# Antibody design against a halobacterial winged helix-turn-helix domain

An arginine in a short loop, flanked by an alanine and a lysine, marks this site on a winged helix-turn-helix DNA-binding domain from Halobacteria. The binder is an antibody Fv, numbered sequentially along each chain. All structures and binding changes described here come from computation, not experiment.

Target sequence: MRESLRTTLEELPPSAKLVYKTLEYEGSLTQGQIASQSLLPSRTVRYALSTLQDEGVVDEELYIQDARKRLYSLSTDEEPGQFETTASA

Starting design: VH: QVQLVQSGAEVKKPGASVKVSCKASGYTFTDYALSWVRQAPGQGLEWMGWINPESGITNYAQKLQGRVTMTTDTSTSTAYMELRSLRSDDTAVYYCARGAQYDDSGFALWGRGTLVTVSS VL: DIQMTQSPSSVSASVGDRVTITCRASQGISDELAWYQQKPGKAPKLLIYAADELFSGVPSRFSGSGSGTDFTLTISSLQPEDFATYYCQQQYSAPLTFGGGTKVEIK

Computed backbone of the complex, before any changes:
């Protein structure tokens, strides 16, 4: 975990930390799947996701199986260096 | 000014086709599914289907399967609904509608509706 | 398909009355239910989502309740502008079916 990400996570509400950990463990989930896995109420999950999105920690995309829904995943602010094409900086 | 602006009223004969447009503005078009809902005169609301504007994937109500095609043009932020082999009971106001950012939000944004009249 | 049974089909009430509209799903839909108001010649307007969440700008006299199969929209003190037809809609699975509507008439 990057130092800036760890500091951000430490200051989050408990529900947002739980949602973060749920996504970290499971990968990509819809809001309903997060609620089921975390045992949080749907309203709490919505607020937690909004908080995580505001912090840039969670991304969303349309869920291909039901385009009314979002598929949530942890943001990759920096792709792991699968190519070392960046000039030394 | 988030809005959905629909094309004008249409009068068609049985057996013809109609294509209704819905132009989105004020938001990122590809971030939301777009649904179509119709309402026959004096009747309730009937969901017709949705389209994912990014992928083009659709889901149609089974009673309309084979007669309806929903498409989008992302370059103009416009959705289209085409209904073929029209019958008199297809006379209705046709709405486009969009949810909010929440999965269970309902349809927060509606077009004004497009009256399609099918008569001999 | 999930059937949505809405009752009553119409109600005539006075300004200030408490009005209750019910909606029943043919199978469980969790809290994934929306309520709409529609006035003649206008598009529907969202009132309540997720069974009990008041949409932005909607007056607090509107409230929703229920989960599973049985849902209620309540207008605590009917106002003249509340004359309209009200619809429920399940958001749980396609096809996203609506209730048959309830026409509220002001005496």
């Amino acid at each position: 975990m990057r130092e800036s990400l760890r500091t951000t996570l430490e200051e989050l509400p408990p529900s947002a930390k739980l949602v973060y950990k749920t996504l970290e463990y499971e990968g990509s989930l819809t809001q309903g799947q997060i609620a089921s896995q975390s045992l949080l109420p749907s309203r709490t999950v919505r607020y937690a996701l909004s908080t995580l999105q505001d912090e840039g920690v969670v991304d969303e995309e349309l869920y291909i199986q039901d385009a009314r829904k979002r598929l949530y995943s942890l943001s990759t602010d920096e792709e792991p260096g699968q190519f070392e094409t960046t000039a030394s900086a | 000014q988030v809005q959905l602006v629909q094309s004008g009223a249409e009068v068609k004969k049985p057996g013809a086709s109609v294509k209704v447009s819905c132009k989105a503005s004020g938001y990122t078009f590809t971030d939301y599914a777009l649904s179509w809902v119709r309402q026959a005169p004096g009747q309730g609301l009937e969901w017709m289907g949705w389209i994912n504007p990014e992928s083009g994937i659709t889901n149609y109500a089974q009673k309309l399967q084979g007669r309806v095609t929903m498409t989008t043009d992302t370059s103009t932020s416009t959705a289209y609904m085409e209904l073929r082999s029209l019958r008199s009971d297809d006379t209705a106001v046709y709405y486009c509608a969009r949810g909010a950012q929440y999965d269970d939000s309902g349809f927060a944004l509606w077009g004004r509706g497009t009256l399609v009249t099918v008569s001999s | 398909d999930i059937q949505m049974t809405q009752s009553p089909s119409s109600v005539s009430a006075s300004v200030g009355d408490r009005v209750t509209i019910t909606c029943r799903a043919s199978q469980g839909i969790s809290d994934e239910l929306a309520w709409y108001q529609q006035k003649p010649g206008k598009a529907p307007k969202l009132l309540i989502y997720a069974a009990d969440e008041l949409f932005s700008g909607v007056p607090s006299r509107f409230s929703g309740s229920g989960s599973g199969t049985d849902f209620t929209l309540t207008i605590s003190s009917l106002q003249p502008e509340d004359f309209a037809t009200y619809y429920c809609q399940q958001q749980y699975s396609a096809p996203l079916t609506f209730g048959g509507g309830t026409k509220v008439e002001i005496k």

The target's loop runs through Asp66, Ala67, Arg68 and Lys69. Nearby strands supply Leu62, Arg70 and Tyr72, and helices supply Gln31, Ser42, Arg43 and Arg46. At the start, heavy-chain Trp50 and light-chain Gln91 and Leu96 meet Arg68, while light-chain Glu53 forms salt bridges with Arg43 and Arg46.

Each candidate is built on and compared with the template, the best design so far. Residues given without a chain belong to the target.

## Heavy-chain D104L and light-chain A94T

Heavy-chain D104L with light-chain A94T leaves predicted binding about level, and the template stays. In CDR-H3, the aspartate grazes target Gln31 and its leucine replacement grazes Arg68. Light-chain position 94 makes no lasting contact either way, so little is exchanged at the interface.

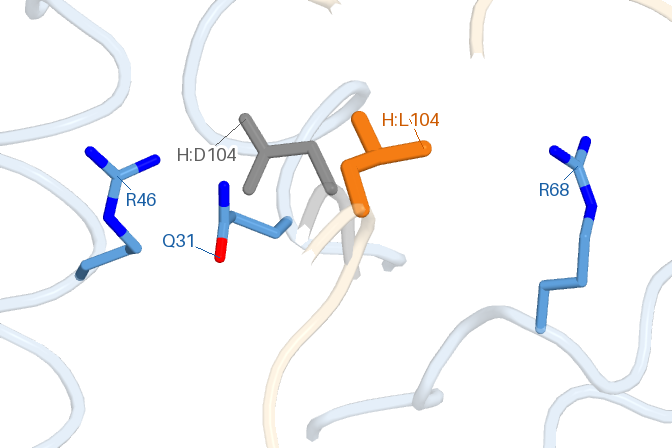
Heavy-chain D104L with target Gln31, Arg46 and Arg68; in close-ups, old side chains are gray, new ones orange and target residues blue. These views use one predicted model apiece and draw its polar contacts as dashes; only those that persist from model to model count as bonds in the text.

## Heavy-chain A33V and G99Q

Heavy-chain A33V and G99Q bring a predicted gain and enter the template. Position 33 in CDR-H1 shifts from target Ala67 to Arg68, and the new CDR-H3 glutamine also lies against Arg68, where glycine had no steady contact. The larger side chains plausibly enclose the arginine better, though their shares cannot be separated.

Heavy-chain Trp50 and Ile57 now rest on Ala67 instead of Asp66 and Ile64. Heavy-chain Asn52 gains a hydrogen bond to the Ala67 backbone, while heavy-chain Asp31 loses its backbone bond to Arg70.

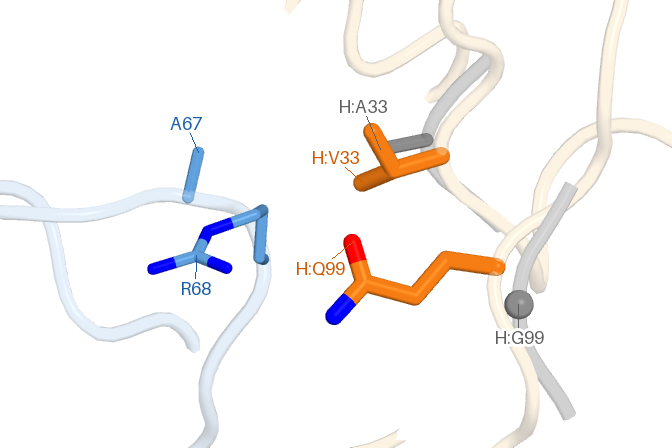
Heavy-chain A33V and G99Q with target Ala67 and Arg68, the old binder laid onto the new pose.

## Heavy-chain I57Y and light-chain D31E

The calculation disfavors heavy-chain I57Y with light-chain D31E. In the template, the CDR-H2 isoleucine covers target Ala67 and the CDR-L1 aspartate hydrogen-bonds to Ser42. Both replacements are longer and may overshoot their partners, but the candidate has no reliable pose in which to check this.

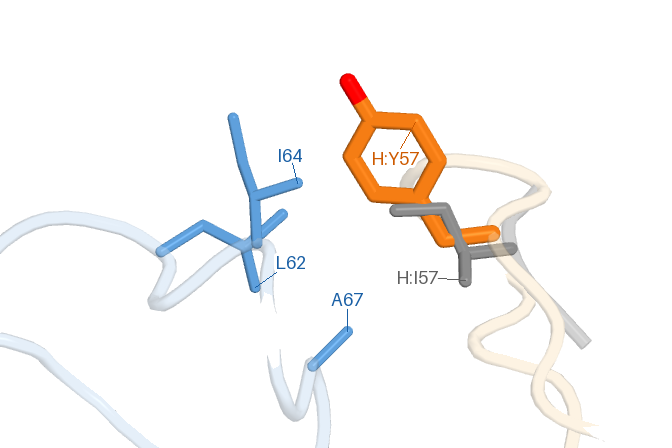
Heavy-chain I57Y with target Leu62, Ile64 and Ala67.

## Heavy-chain Q99K, light-chain Y92F and L96V

A large predicted loss follows heavy-chain Q99K with light-chain Y92F and L96V. Heavy-chain Gln99 and light-chain Leu96 both press on target Arg68 in the template, while light-chain Tyr92 only brushes Arg68 and Lys69. A lysine beside the arginine could repel it, and valine offers less reach. The new pose is too uncertain to confirm either idea.

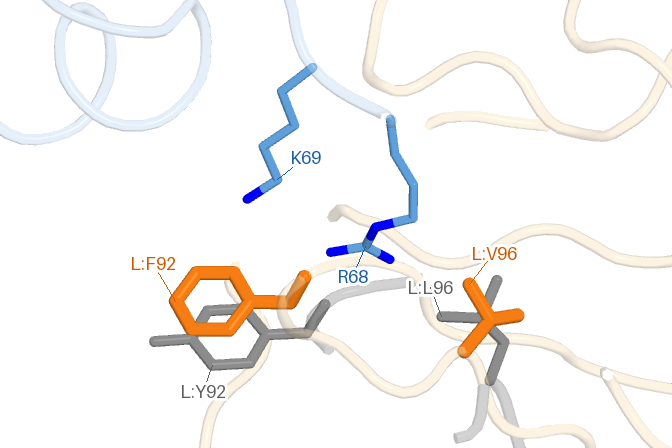
Light-chain Y92F and L96V with target Arg68 and Lys69.

## Light-chain Y49L, Y92L and L96F

Light-chain Y49L, Y92L and L96F together give a predicted loss. The two tyrosines are peripheral, with framework position 49 just reaching target Arg46. Position 96 in CDR-L3 sits against Arg68, where a rigid ring may fit less well than leucine. Without a dependable pose, the cause remains open.

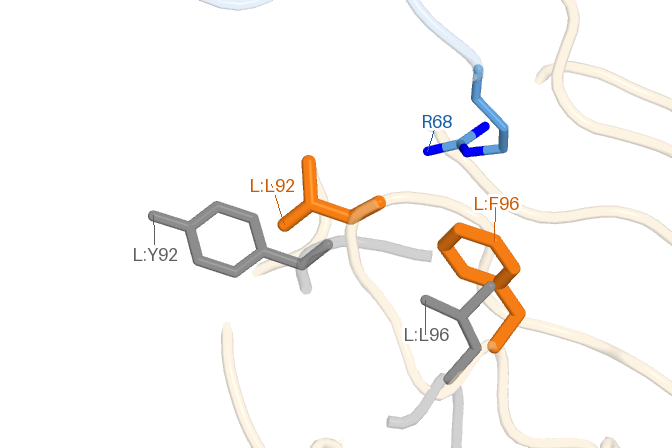
Light-chain Y92L and L96F with target Arg68.

## Heavy-chain D104L and F107L

Heavy-chain D104L, now paired with F107L, is favored by the calculation, and both are kept. Position 104 trades a hydrogen bond with target Ser42 for packing against Arg46, whose long carbon stem can suit leucine. Position 107 has no steady contact before or after. D104L was earlier part of a neutral candidate, so the benefit may depend on F107L or on the altered template.

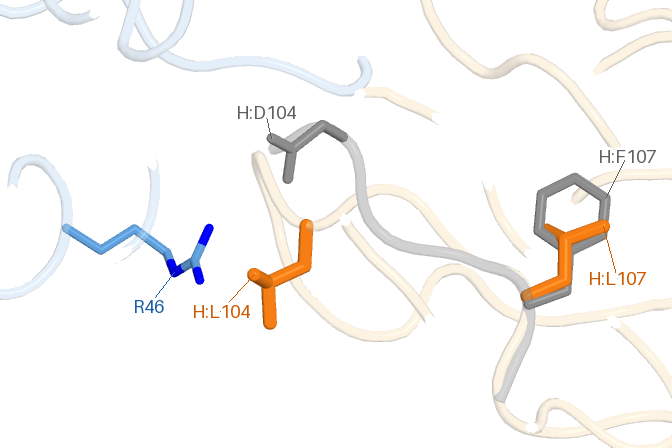
Heavy-chain D104L and F107L with target Arg46, the old binder laid onto the new pose.

## Light-chain E53D and Y92D

Light-chain E53D and Y92D are disfavored by the calculation. The CDR-L2 glutamate packs against target Arg43 and forms a salt bridge with Arg46. The shorter aspartate bridges both arginines but loses the packing, while at position 92 aspartate retains only a faint touch on Arg68. Added charge pairing does not appear to compensate for the lost surface.

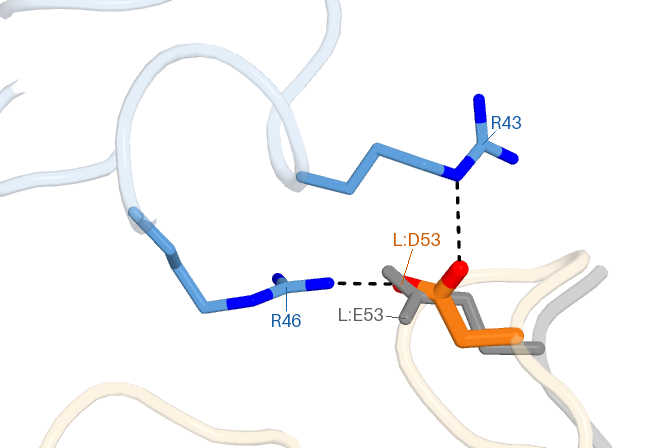
Light-chain E53D with target Arg43 and Arg46.

## Heavy-chain S55A, light-chain Q91G and A94T

Heavy-chain S55A with light-chain Q91G and A94T yields a predicted gain, and all three join the template. Light-chain position 91 gives up its side-chain hydrogen bond to target Arg68 but keeps the backbone one. Heavy-chain position 55 still skims Leu62, and light-chain position 94 stays clear. Glycine might give the arginine room, but the contacts do not explain the gain.

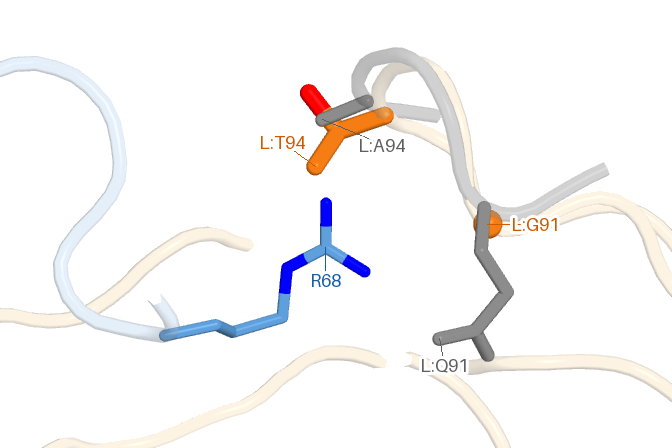
Light-chain Q91G and A94T with target Arg68.

## Heavy-chain D31G, E54K and S105T

The result for heavy-chain D31G, E54K and S105T is a predicted loss. Reversing the charge at position 54 in CDR-H2 removes a salt bridge with target Arg70, the likeliest cause. Position 31 remains out of steady contact, and position 105 remains marginal to Arg68. Heavy-chain Asp103 picks up packing on Lys69.

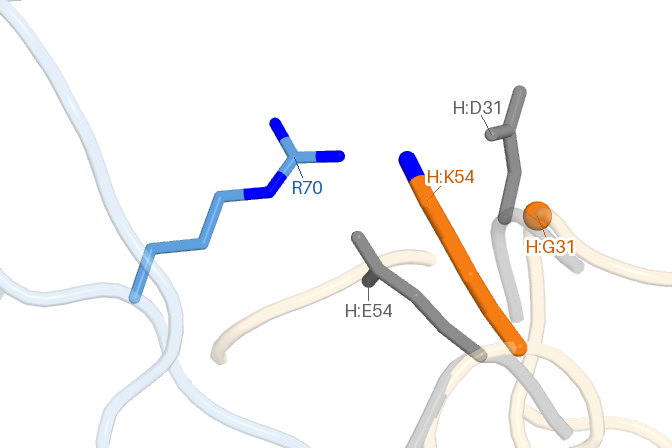
Heavy-chain E54K and D31G with target Arg70.

## Heavy-chain N52L, Q99E and D103Y

The calculation strongly disfavors heavy-chain N52L, Q99E and D103Y. In the template, heavy-chain Asp103 nestles against target Gln31 and Tyr72 and hydrogen-bonds to Tyr72 and the backbones of Arg68 and Arg70. Tyrosine loses all this and lies against Arg46.

Positions 52 and 99 still pack against the loop but lose their hydrogen bonds to the backbones of Ala67 and Arg68, respectively. The salt bridge from heavy-chain Glu54 to Arg70 also goes. Packing seems a poor substitute for this polar network.

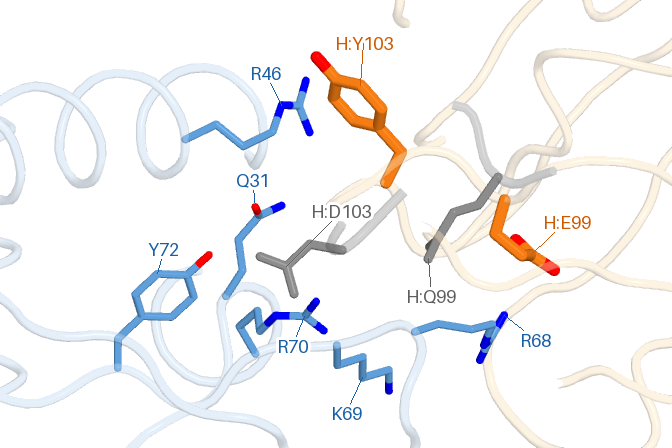
Heavy-chain D103Y and Q99E with target Gln31, Arg46, Arg68, Lys69, Arg70 and Tyr72.

## Heavy-chain A100L and S105T

Heavy-chain A100L and S105T produce a predicted gain and are carried forward. Position 100 makes no steady contact as either residue, and position 105 only grazes target Arg68 before and after. The bulkier side chains might steady CDR-H3, but the contacts offer no explanation.

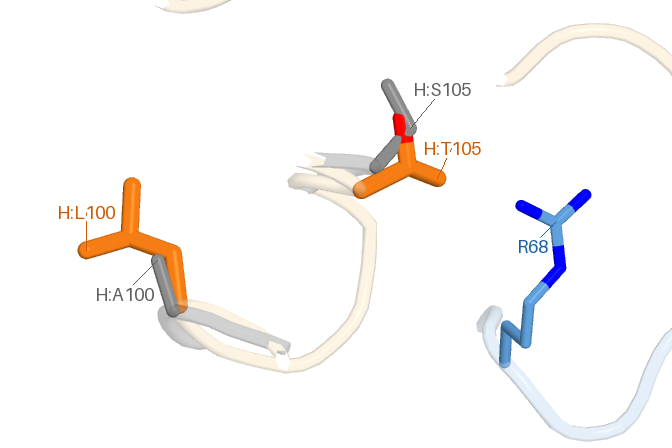
Heavy-chain S105T and A100L with target Arg68.

## Heavy-chain D103I and light-chain Y92N

Heavy-chain D103I with light-chain Y92N incurs a large predicted loss. Isoleucine has no polar side-chain atoms, and it leaves the aspartate's network for target Arg46. Heavy-chain Gln99 loses its bond to the Arg68 backbone, and heavy-chain Tyr102 comes off Arg68 and Lys69, although heavy-chain Leu104 picks up contacts with both. Light-chain position 92 stays marginal, so disruption of CDR-H3 is the more plausible cause.

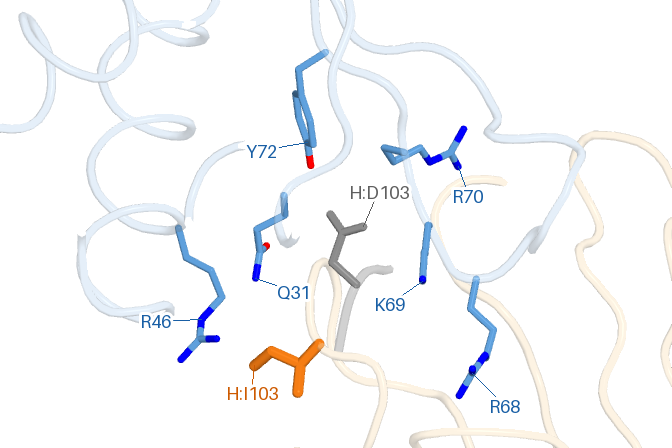
Heavy-chain D103I with target Gln31, Arg46, Arg68, Lys69, Arg70 and Tyr72.

## Heavy-chain N52D and light-chain Y92Q

Heavy-chain N52D and light-chain Y92Q come out as a predicted loss. Aspartate still touches target Ala67 but loses the hydrogen bond to its backbone, perhaps because it lacks asparagine's donor group. The salt bridge from heavy-chain Glu54 to Arg70 disappears, and heavy-chain Tyr102 leaves Arg68 and bonds to Glu60. Light-chain position 92 keeps its faint contacts.

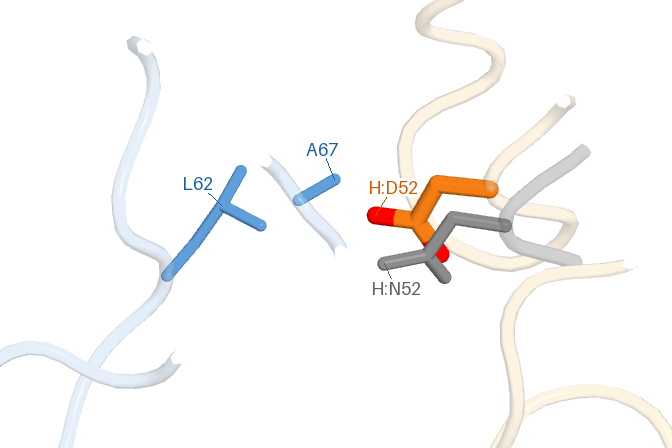
Heavy-chain N52D with target Leu62 and Ala67.

## Heavy-chain Y102F, light-chain D31L and Y92S

The calculation disfavors heavy-chain Y102F with light-chain D31L and Y92S. The CDR-H3 ring keeps target Arg68 and Arg70 but loses Lys69. Leucine at light-chain position 31 cannot reproduce the hydrogen bond to Ser42, and serine at 92 only brushes Arg68. Each change removes a polar group or some reach, so the cost may be shared.

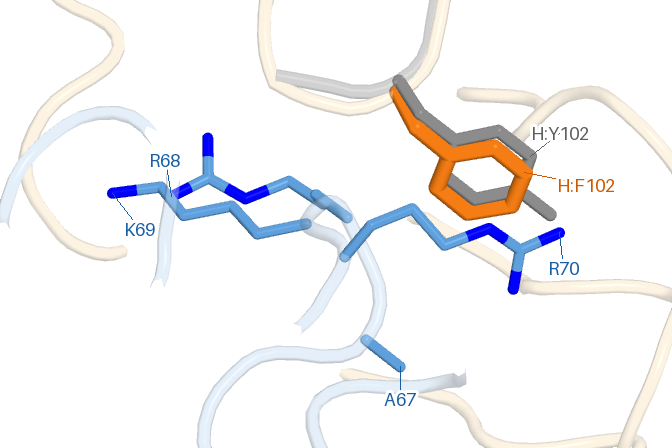
Heavy-chain Y102F with target Ala67, Arg68, Lys69 and Arg70.

## Heavy-chain N52S, A55L and I57R

Heavy-chain N52S, A55L and I57R lead to a predicted loss. The short serine loses the hydrogen bond to the target Ala67 backbone, and the arginine leaves Ala67 to skim Ile64. Heavy-chain Trp50 also comes off Ala67, while heavy-chain Tyr102 and light-chain Leu96 lose Arg68. The new leucine does pack against Leu62, apparently too little to offset a looser hold on the loop.

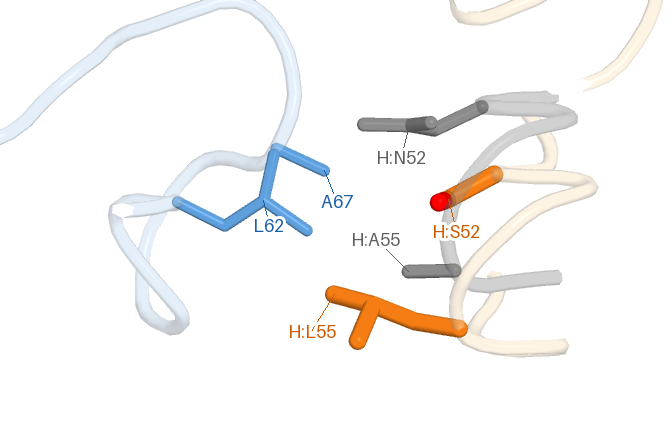
Heavy-chain N52S and A55L with target Leu62 and Ala67.

## Heavy-chain W50K and L104W

Heavy-chain W50K and L104W are strongly disfavored by the calculation. The template's tryptophan offers a broad face to target Ala67 and Arg68, and its leucine rests on Arg46. Lysine would replace that face with a positive charge, and tryptophan might crowd position 104. These remain inferences, since no trustworthy pose emerges.

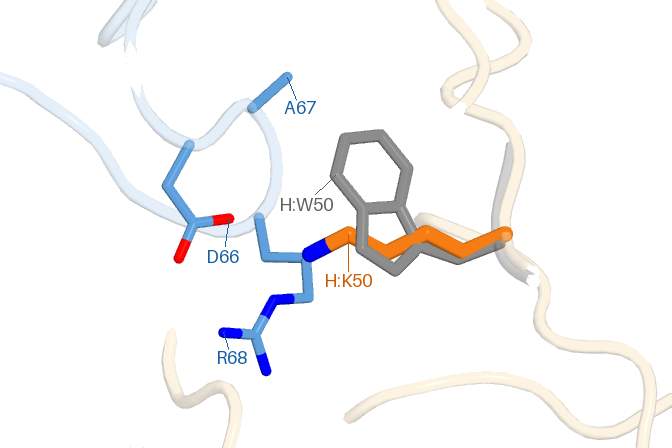
Heavy-chain W50K with target Asp66, Ala67 and Arg68, the variant laid onto the earlier design's pose.

## Heavy-chain V33D and D103Y, light-chain D52T

For heavy-chain V33D and D103Y with light-chain D52T, the predicted loss is large. The changes replace a valine lying against target Arg68, the aspartate at the center of the CDR-H3 hydrogen bonds, and a CDR-L2 aspartate that forms a salt bridge with Arg43. Any of these could matter, and the candidate's pose is unresolved.

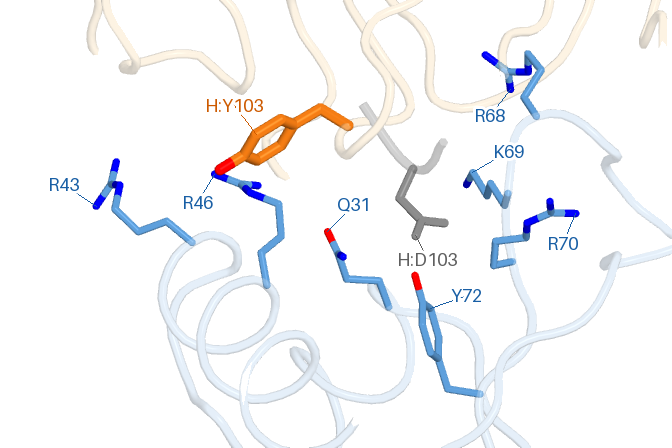
Heavy-chain D103Y with target Gln31, Arg43, Arg46, Arg68, Lys69, Arg70 and Tyr72, the variant laid onto the earlier design's pose.

## Light-chain Y49R and Y92F

Light-chain Y49R and Y92F give a large predicted loss. Where tyrosine scarcely reached target Arg46, arginine now puts a like charge close to it, making repulsion the likely cause. Phenylalanine keeps the faint contacts of position 92. Light-chain Leu96 also loses Arg68, while heavy-chain Asp103 gains packing on Lys69.

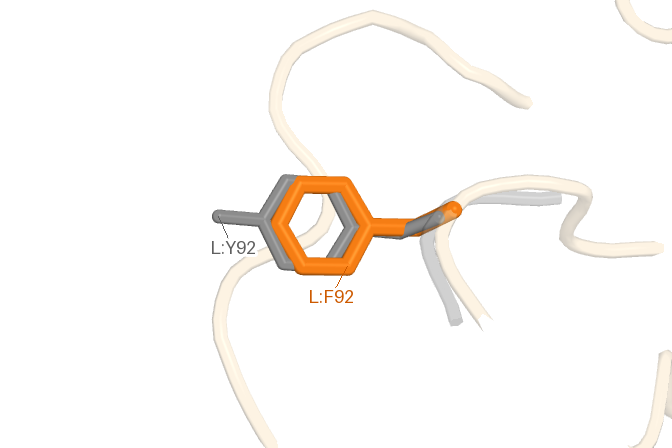
Light-chain Y92F, with no target residue close enough to be drawn.

## The resulting design

The best design is the template formed when heavy-chain A100L and S105T were added. It also carries heavy-chain A33V, S55A, G99Q, D104L and F107L, and light-chain Q91G and A94T. Its predicted gain over the start is large, and its modelled interface is moderately confident.

Final design: VH: QVQLVQSGAEVKKPGASVKVSCKASGYTFTDYVLSWVRQAPGQGLEWMGWINPEAGITNYAQKLQGRVTMTTDTSTSTAYMELRSLRSDDTAVYYCARQLQYDLTGLALWGRGTLVTVSS VL: DIQMTQSPSSVSASVGDRVTITCRASQGISDELAWYQQKPGKAPKLLIYAADELFSGVPSRFSGSGSGTDFTLTISSLQPEDFATYYCQQGYSTPLTFGGGTKVEIK

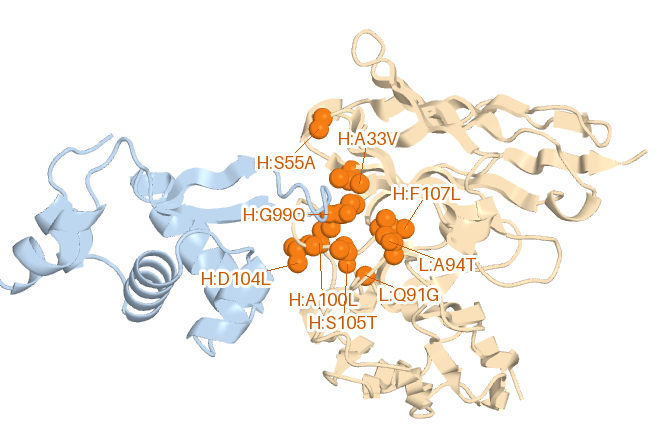
The final complex, with the target pale blue, the binder pale orange and side chains that differ from the start as orange spheres.

## What the target wants from a binder

The predictions favor enclosing target Arg68 with uncharged side chains: heavy-chain Val33, Trp50, Gln99 and Tyr102, and light-chain Leu96, with a backbone hydrogen bond from light-chain Gly91. Heavy-chain Trp50 and Ile57 cover the neighboring Ala67.

They also favor well-placed polar groups. Heavy-chain Asn52, Gln99 and Asp103 bond to the target's backbone, and Asp103 of that chain also bonds to Tyr72. Acidic residues suit the surrounding basic ones: heavy-chain Glu54 meets Arg70, light-chain Glu32 meets Lys69, and light-chain Asp52 and Glu53 meet Arg43. The latter also bridges to Arg46, against which heavy-chain Leu104 packs, and light-chain Asp31 bonds to Ser42.

The calculations argue against new positive charges near the target's arginines, hydrophobic or aromatic replacements for heavy-chain Asp103, and giving up the hydrogen bond of heavy-chain Asn52. Every candidate altering light-chain Tyr92 is also disfavored, though its companion changes may be responsible. Because no change is tested alone, these preferences are inferred from combinations.